Interviewer: The target is the bacterial UPF0235 protein GX659_03485: MDLNFRKTSDGIVLNCRVTPRAKKSAIKGERLGVLQVALNAPPVDGKANEELIRLLSKSTGIPKSRILIIKGLAGRDKSVLFQGVTEKDLVFK

The starting design is a nanobody: QVQLVESGGGSVQAGGSLRLSCAASGRTSSIDNMAWFRQAPGKERENVAVIFLADGGTYYAESVKGRFTISRDNAKNTVYLQMNSLKPEDTAVYYCAAFGAGSYYGSGPDNTNYWGQGTQVTVSS

Folding the sequences together gives this model.
């Protein structure tokens, strides 16, 4: 997977595109350096964002407490911070 | 439940400094990190800085790196944002946020566990 991510002093920032109301939450791959994510959650009341963090944590093994949406809280295009990790740690299983 | 109370906003000339404070109270033991976000008119709310409470790690948006410093006072459950070398593009409502127990609640700008009411920062040339 050829993702565009930005190294920071204390982690990695990754861009993703979410599709809510999917039958199954899954990492769908990459498109133009952007992680494609399907979410089995409605796009209301923070449920899609909560499901995104759960899925990213499960897929990478990184604890939820180290994963934060820093941009795109209300949109489908999001920037996500993974704190205290390097690009070697960002493996989506 | 956690309550966040912000202070320190105001007006300042370009090149000036401001210090924002955010006091957290209530069930603060469940908070994993605290952050500052900002929202300028017509723009989406975006992260400015984060402090991770377990190890003291920090993150800064590229637009403020080297000018802003996030810090905390553990004894008071208070987080600060020192803003130096302020520019007109820093003009925004600044929100304190706290993310508890590894989950987001709410939608849009409210999809974290807890948000303050916001404080206006205005930087004039």
């Amino acid at each position: 997977m050829d993702l565009n991510f930005r190294k920071t002093s204390d982690g990695i920032v990754l861009n993703c595109r979410v599709t809510p109301r999917a039958k199954k939450s899954a990492i769908k791959g990459e498109r133009l350096g952007v992680l494609q994510v399907a979410l089995n959650a409605p796009p209301v009341d923070g449920k899609a964002n909560e499901e995104l963090i759960r899925l990213l944590s499960k897929s990478t093994g990184i604890p939820k407490s180290r994963i934060l949406i820093i941009k795109g809280l209300a949109g489908r295009d999001k920037s996500v911070l993974f704190q205290g990790v390097t690009e070697k740690d960002l493996v989506f299983k | 439940q956690v309550q966040l109370v912000e202070s320190g906003g105001g007006s300042v000339q370009a090149g000036g400094s401001l210090r924002l404070s955010c006091a957290a109270s209530g069930r603060t033991s469940s908070i994993d990190n605290m952050a500052w976000f900002r929202q300028a008119p017509g723009k989406e709310r975006e992260n400015v800085a984060v402090i991770f409470l377990a190890d003291g790690g920090t993150y800064y948006a590229e637009s403020v790196k080297g000018r802003f410093t996030i810090s905390r006072d553990n004894a008071k459950n208070t987080v600060y944002l020192q803003m130096n070398s302020l520019k007109p593009e820093d003009t925004a409502v600044y929100y304190c946020a706290a993310f508890g127990a590894g989950s987001y609640y709410g939608s849009g700008p409210d999809n974290t566990n807890y948000w303050g009411q916001g404080t206006q920062v205005t930087v004039s040339s």

How does it sit?

Designer: Every structure and outcome here is a computed prediction, not an assay result. Numbering runs sequentially along each chain. The nanobody lies across the target's strands, its framework Asn47 making a backbone-to-backbone hydrogen bond with target Ile70. Binder Val50, Phe99 and Tyr104 gather around target Leu68, while binder Phe37 and Trp115 meet target Leu73. CDR2 covers target Leu81 and Gln83, and binder Glu62 forms a salt bridge with target Arg6.

Interviewer: What happens with p.Asp55Phe and p.Tyr59Gln, both in CDR2?

Designer: That mutant is predicted to bind far more weakly, with no reliable placement. Binder Asp55 had a salt bridge to target Arg66 and a hydrogen bond to Gln83, which phenylalanine cannot reproduce. Binder Tyr59 hydrogen-bonded to target Arg6 and covered Thr8, Val13, Ile70 and Leu81. Either loss could matter. The starting design remains the template, our best so far.

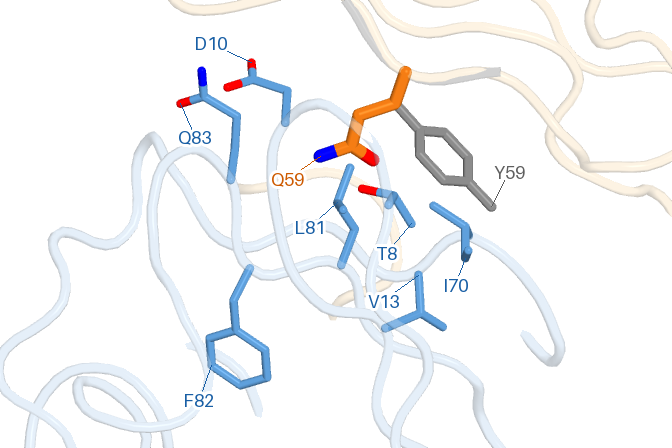
The p.Tyr59Gln site near target Thr8, Val13, Ile70 and Leu81, with the mutant laid onto the earlier pose (old side chain gray, new orange, target blue). In every panel, a dashed line is a polar contact in that particular model; some don't hold up in repeat predictions, and the text doesn't count them.

Interviewer: And p.Asp32Pro in CDR1 with p.Val50Leu in CDR2?

Designer: Predicted affinity is much lower, and the pose becomes uncertain. In the template, binder Asp32 rests against target Ser65, and binder Val50 against target Leu68. Proline may distort the loop, or leucine may crowd the interface; the pair cannot tell us which.

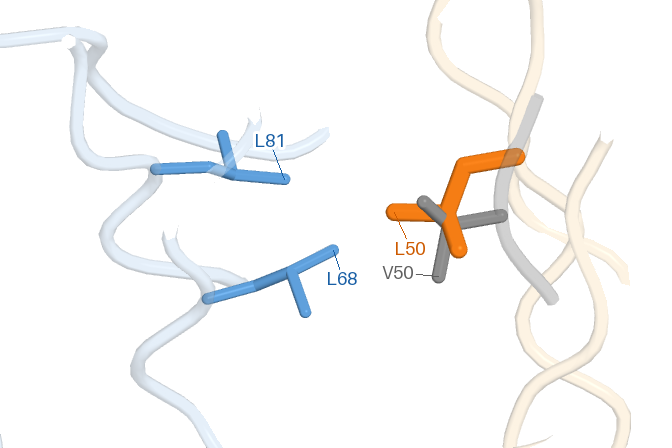
The p.Val50Leu site with target Leu68 and Leu81.

Interviewer: What about p.Pro109Val in CDR3?

Designer: It is computed to be unfavorable. Neither residue keeps steady contact with the target, but binder Tyr104 loses its contact with target Ile53. Proline restricts the backbone, so it may help shape CDR3.

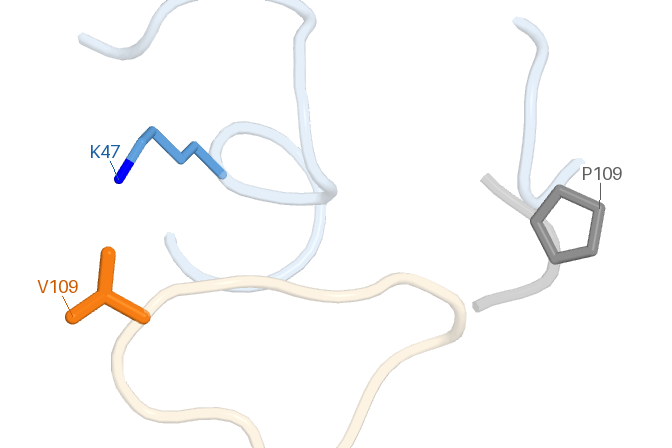
The p.Pro109Val site near target Lys47, with the old binder laid onto the new pose.

Interviewer: How does p.Tyr59Arg fare?

Designer: This mutant is expected to be a much weaker binder, and has no dependable pose. It trades the ring covering target Val13, Ile70 and Leu81 for a flexible positive chain near target Arg6. Poorer packing and charge repulsion are both plausible.

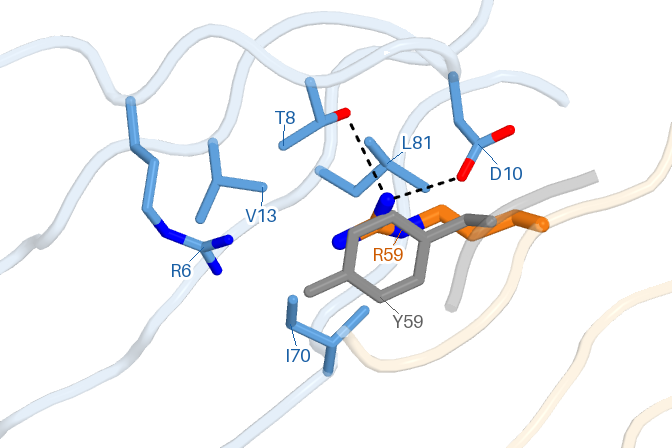
The p.Tyr59Arg site with target Arg6, Val13, Ile70 and Leu81.

Interviewer: Take p.Asn33Val in CDR1 with p.Asp55Asn.

Designer: The pair is computed to be strongly unfavorable. Binder Asn33 grazed target Ser65 and Leu68, whereas valine makes no lasting contact. Binder Asn55 only brushes target Gln83, without the former hydrogen bond or the salt bridge to Arg66. Losing the charge may hurt, though its effect is not isolated.

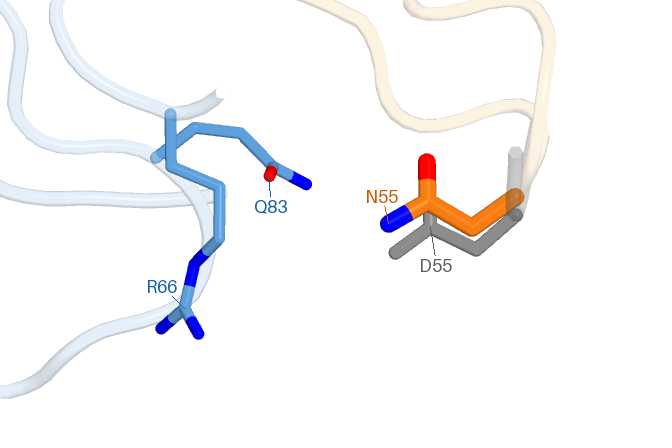
The p.Asp55Asn site with target Arg66 and Gln83.

Interviewer: What does p.Tyr105Gly do in CDR3?

Designer: Predicted affinity is higher, and this mutant becomes the template. The tyrosine only skimmed target Asp45, Gly46 and Glu50, and glycine still skims Asp45 and Gly46. Contacts alone do not explain the gain; perhaps removing an underused ring lets the loop settle.

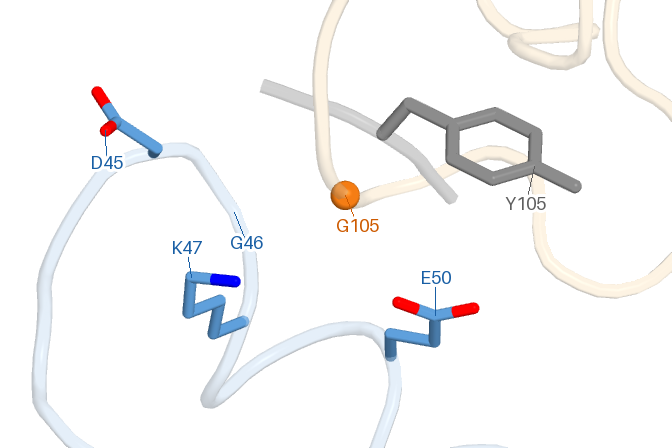
The p.Tyr105Gly site with target Asp45, Gly46 and Glu50.

Interviewer: And p.Val50Met with p.Phe52Tyr, both in CDR2?

Designer: Together they are predicted to bind much more weakly, without a trustworthy pose. Binder Val50 met target Leu68, and binder Phe52 lay against target Leu81 and Gln83. Both replacements are larger, so crowding at either site is possible.

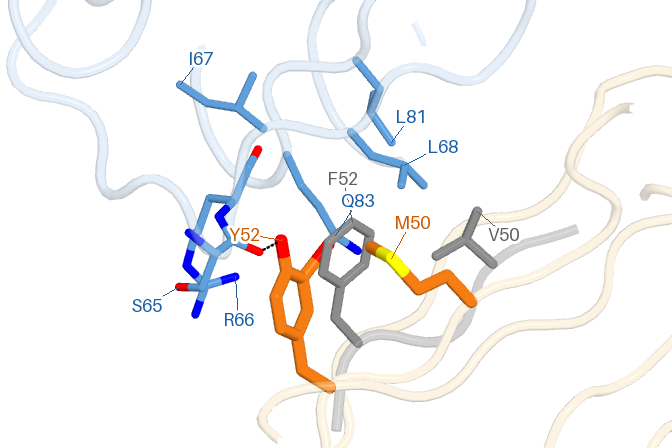
The p.Phe52Tyr and p.Val50Met sites with target Leu68, Leu81 and Gln83.

Interviewer: What about p.Phe52Thr with p.Phe99Tyr in CDR3?

Designer: A far weaker binder is expected, and its placement is unresolved. Threonine removes the ring from target Leu81 and Gln83, while tyrosine adds a polar hydroxyl to the ring beside target Leu68. Either could spoil the nonpolar packing.

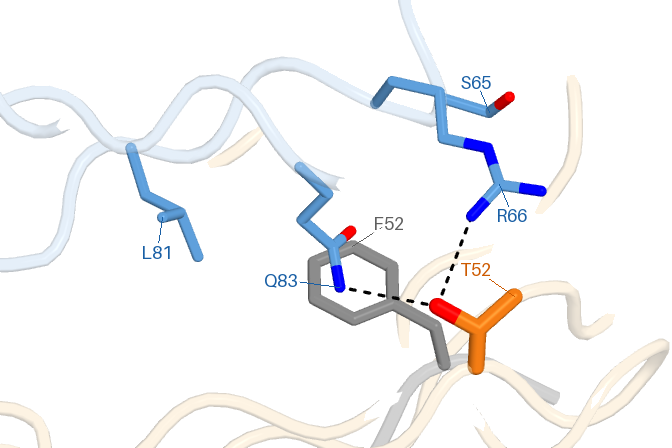
The p.Phe52Thr site with target Arg66, Leu81 and Gln83.

Interviewer: And p.Phe52Leu alone?

Designer: Predicted affinity is far lower. Leucine loses target Leu81 and only grazes Ser65, Arg66 and Gln83. Binder Asp55 also loses its hydrogen bond to target Gln83. New hydrogen bonds, from binder Asn33 to target Ser65 and binder Thr58 to target Asp10, do not compensate. This suggests the site needs phenylalanine's broad, flat shape as well as its hydrophobicity.

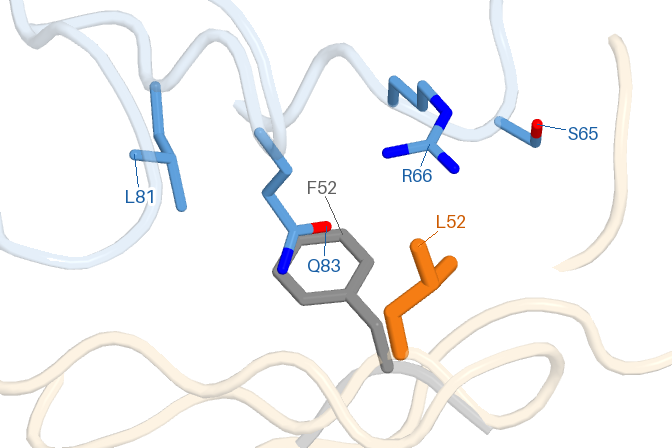
The p.Phe52Leu site with target Ser65, Arg66, Leu81 and Gln83.

Interviewer: How about p.Asn33Lys with p.Phe99Ile?

Designer: This mutant is predicted to bind more tightly and becomes the template. Where binder Asn33 made only glancing contact, lysine hydrogen-bonds to the backbone of target Ser65 and lies against Leu68. Its long chain and amino tip suit a nonpolar patch bordered by backbone carbonyls. Binder Ile99 touches target Leu68 more lightly than phenylalanine did, and binder Phe52 gains contact with target Arg66. Credit belongs to the pair.

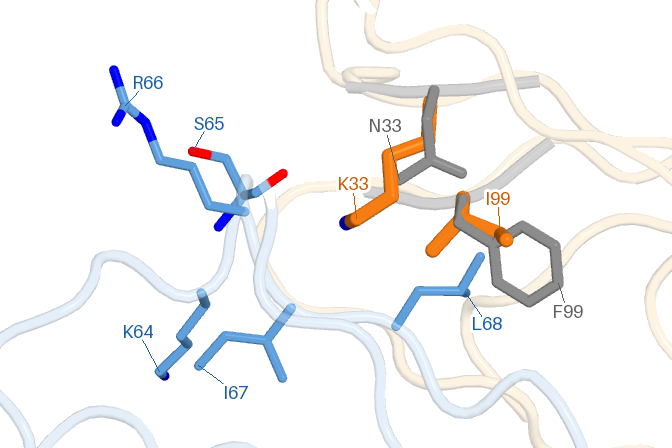
The p.Asn33Lys and p.Phe99Ile sites with target Ser65, Arg66 and Leu68.

Interviewer: What follows from p.Tyr104Lys in CDR3?

Designer: Predicted affinity is about unchanged, so the template stays. Tyrosine lay against target Asn49, Glu50 and Ile53; lysine has no steady partner, and binder Tyr59 loses target Val13. Meanwhile, binder Lys33 gains a hydrogen bond to the backbone of target Ile67, and binder Ile99 settles against target Leu68. These shifts may cancel out.

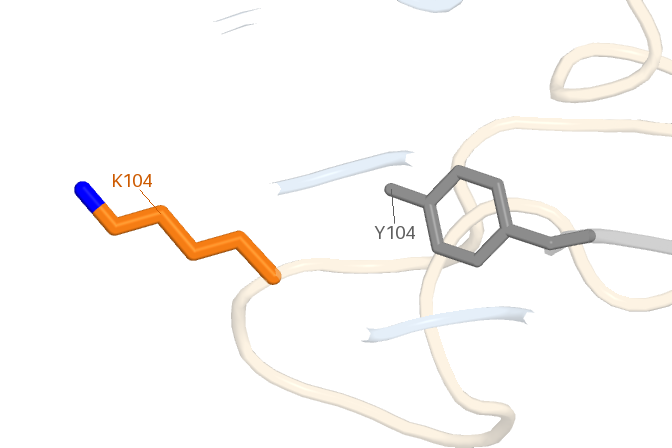
The p.Tyr104Lys site, with the old binder laid onto the new pose and no target residue close enough to draw.

Interviewer: And p.Asp32His?

Designer: It is expected to be a weaker binder. Histidine rests on target Ser65 as aspartate did, but neighboring binder Lys33 switches its hydrogen bond from the backbone of target Ser65 to that of Ile67. These contacts do not clearly explain the drop.

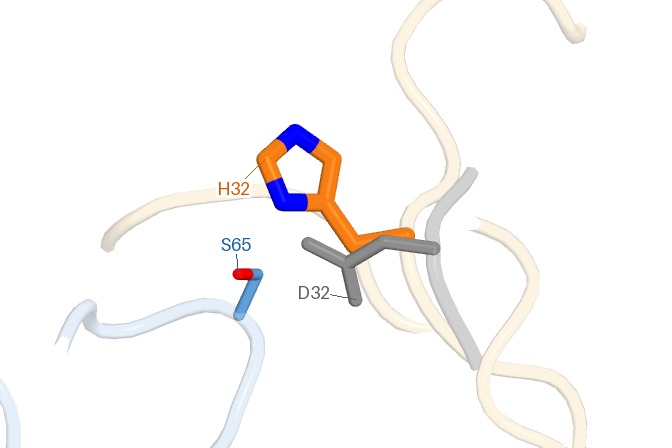
The p.Asp32His site with target Ser65.

Interviewer: What about p.Lys33Ala with p.Asp55Ala?

Designer: That combination is computed to be highly unfavorable, leaving the pose in doubt. Alanine cannot supply binder Lys33's reach to target Ser65 and Leu68, or binder Asp55's hydrogen bond to target Gln83. Removing the aspartate should ease a like-charge encounter with target Asp10, but any relief is apparently outweighed.

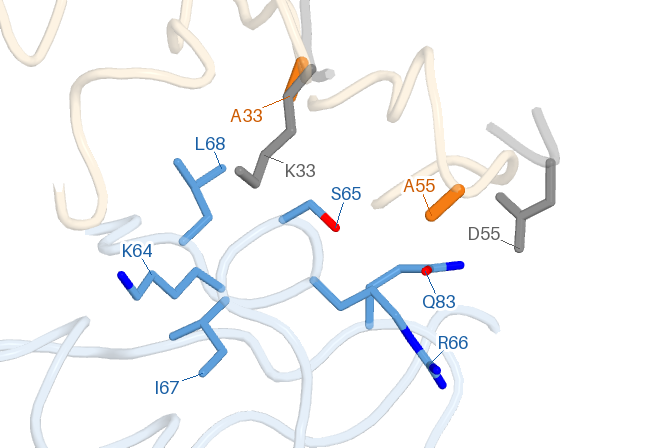
The p.Lys33Ala and p.Asp55Ala sites with target Ser65, Leu68 and Gln83.

Interviewer: And p.Phe52Leu with p.Ile99Val?

Designer: The mutant is predicted to bind far more weakly. Leucine keeps target Gln83 but loses Arg66 and Leu81, while valine, like isoleucine, only brushes target Leu68. The pose shifts: binder Phe37 gains target Ile70, and binder Asp55 loses its hydrogen bond to target Gln83. This echoes p.Phe52Leu alone, making it the likelier cause.

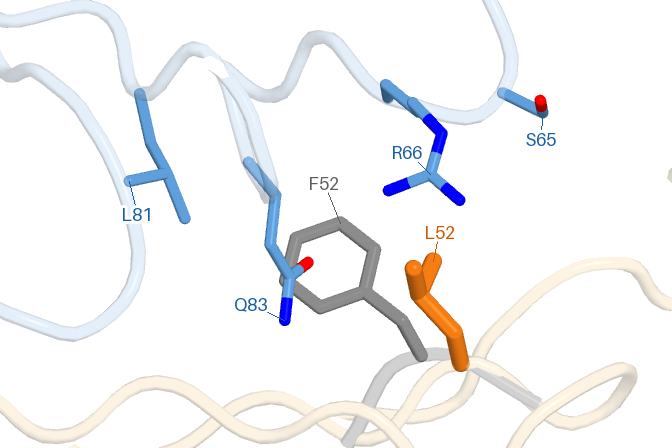
The p.Phe52Leu site with target Arg66, Leu81 and Gln83.

Interviewer: How do p.Tyr59His and p.Gly106Leu, in CDR3, fare together?

Designer: A stronger binder is expected, and it becomes the template. Histidine keeps a ring against target Thr8 and Leu81 and adds Asp10, giving up Val13, Ile70 and the hydrogen bond to Arg6. Binder Gly106 grazed target Asp45 and Gly46; leucine instead meets target Leu73, a natural hydrophobic partner. Binder Lys33 also gains a hydrogen bond to the backbone of target Ile67. Neither mutation can be credited alone.

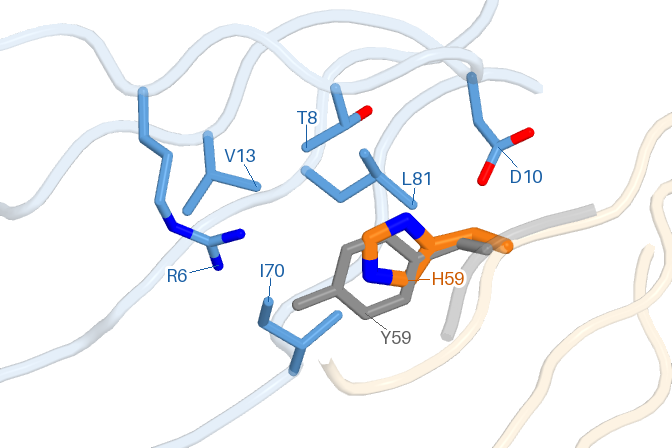
The p.Tyr59His site with target Arg6, Thr8, Asp10 and Leu81.

Interviewer: What does p.Ser103Thr do in CDR3?

Designer: It is computed to be roughly neutral and is not kept. Serine has no steady contact in this template, and threonine just reaches target Glu50. The extra methyl seems to have little to do there.

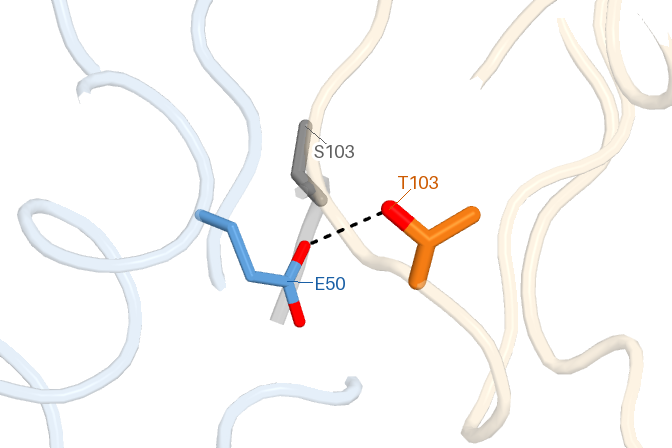
The p.Ser103Thr site near target Glu50, with the old binder laid onto the new pose.

Interviewer: And p.His59Lys together with p.Ser103Thr?

Designer: Predicted affinity is much lower, with no credible pose. Since the threonine alone was neutral, lysine is the likely cause. It removes the ring lying against target Thr8, Asp10 and Leu81. As with arginine, a long positive chain seems unsuitable here, despite the nearby target aspartate.

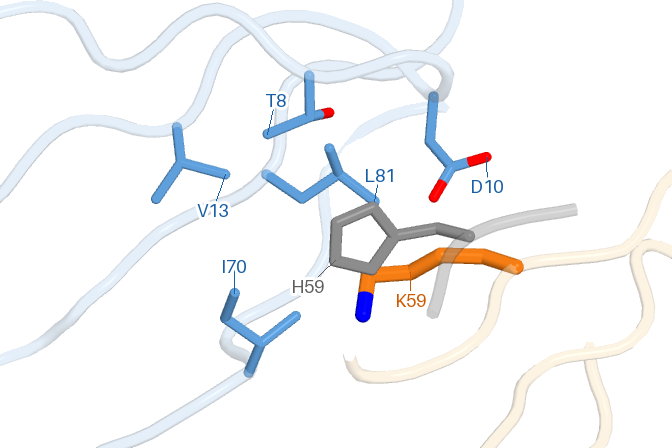
The p.His59Lys site with target Thr8, Asp10 and Leu81.

Interviewer: What about p.Asp32His on the current template?

Designer: Again it is predicted to bind more weakly. The contact with target Ser65 remains, and binder Lys33 also settles against that serine, but binder Leu106 loses target Leu73. The bulkier histidine may nudge the binder's seating, though the contacts leave the reason open.

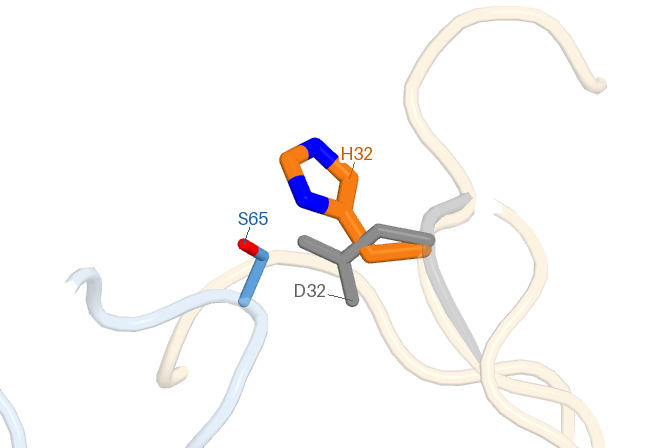
The p.Asp32His site with target Ser65.

Interviewer: Which design comes out best overall?

Designer: The one carrying p.Asn33Lys, p.Tyr59His, p.Phe99Ile, p.Tyr105Gly and p.Gly106Leu: QVQLVESGGGSVQAGGSLRLSCAASGRTSSIDKMAWFRQAPGKERENVAVIFLADGGTHYAESVKGRFTISRDNAKNTVYLQMNSLKPEDTAVYYCAAIGAGSYGLSGPDNTNYWGQGTQVTVSS

It is predicted to bind far more tightly than the starting design, with a confidently modelled interface.

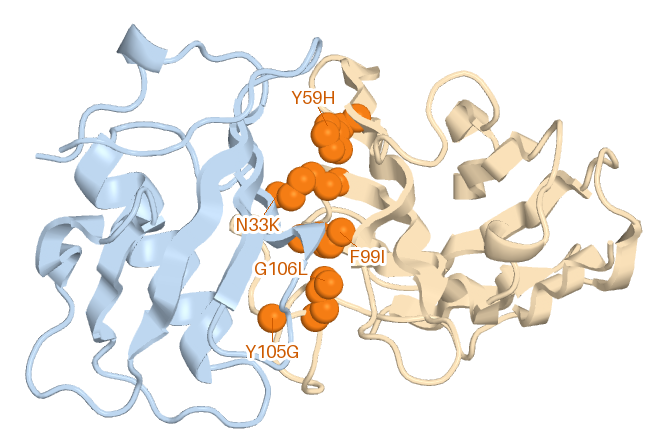
The final complex, with the target pale blue, the binder pale orange and side chains that differ from the start as orange spheres.

Interviewer: So what does this target want from a binder?

Designer: The predictions favor flat rings over target Leu81: phenylalanine at binder position 52, and histidine or tyrosine at 59. Around target Leu68, they favor binder Val50 and Ile99 alongside Lys33, whose tip hydrogen-bonds to the backbone of target Lys64, Ser65 and Ile67. Target Leu73 takes hydrophobic partners in binder Phe37, Leu106 and Trp115.

The favored design also keeps polar links from binder Asn47 to target Ile70, binder Asp55 to target Gln83, and binder Glu62 to target Arg6. In CDR3, glycine suits position 105 and proline 109, while 103 and 104 tolerate the replacements tried.

The predictions argue against leucine at binder position 52, long positive chains at 59 and histidine at 32. Replacing binder Asp55 or enlarging Val50 also looks risky, although those changes appear only in pairs.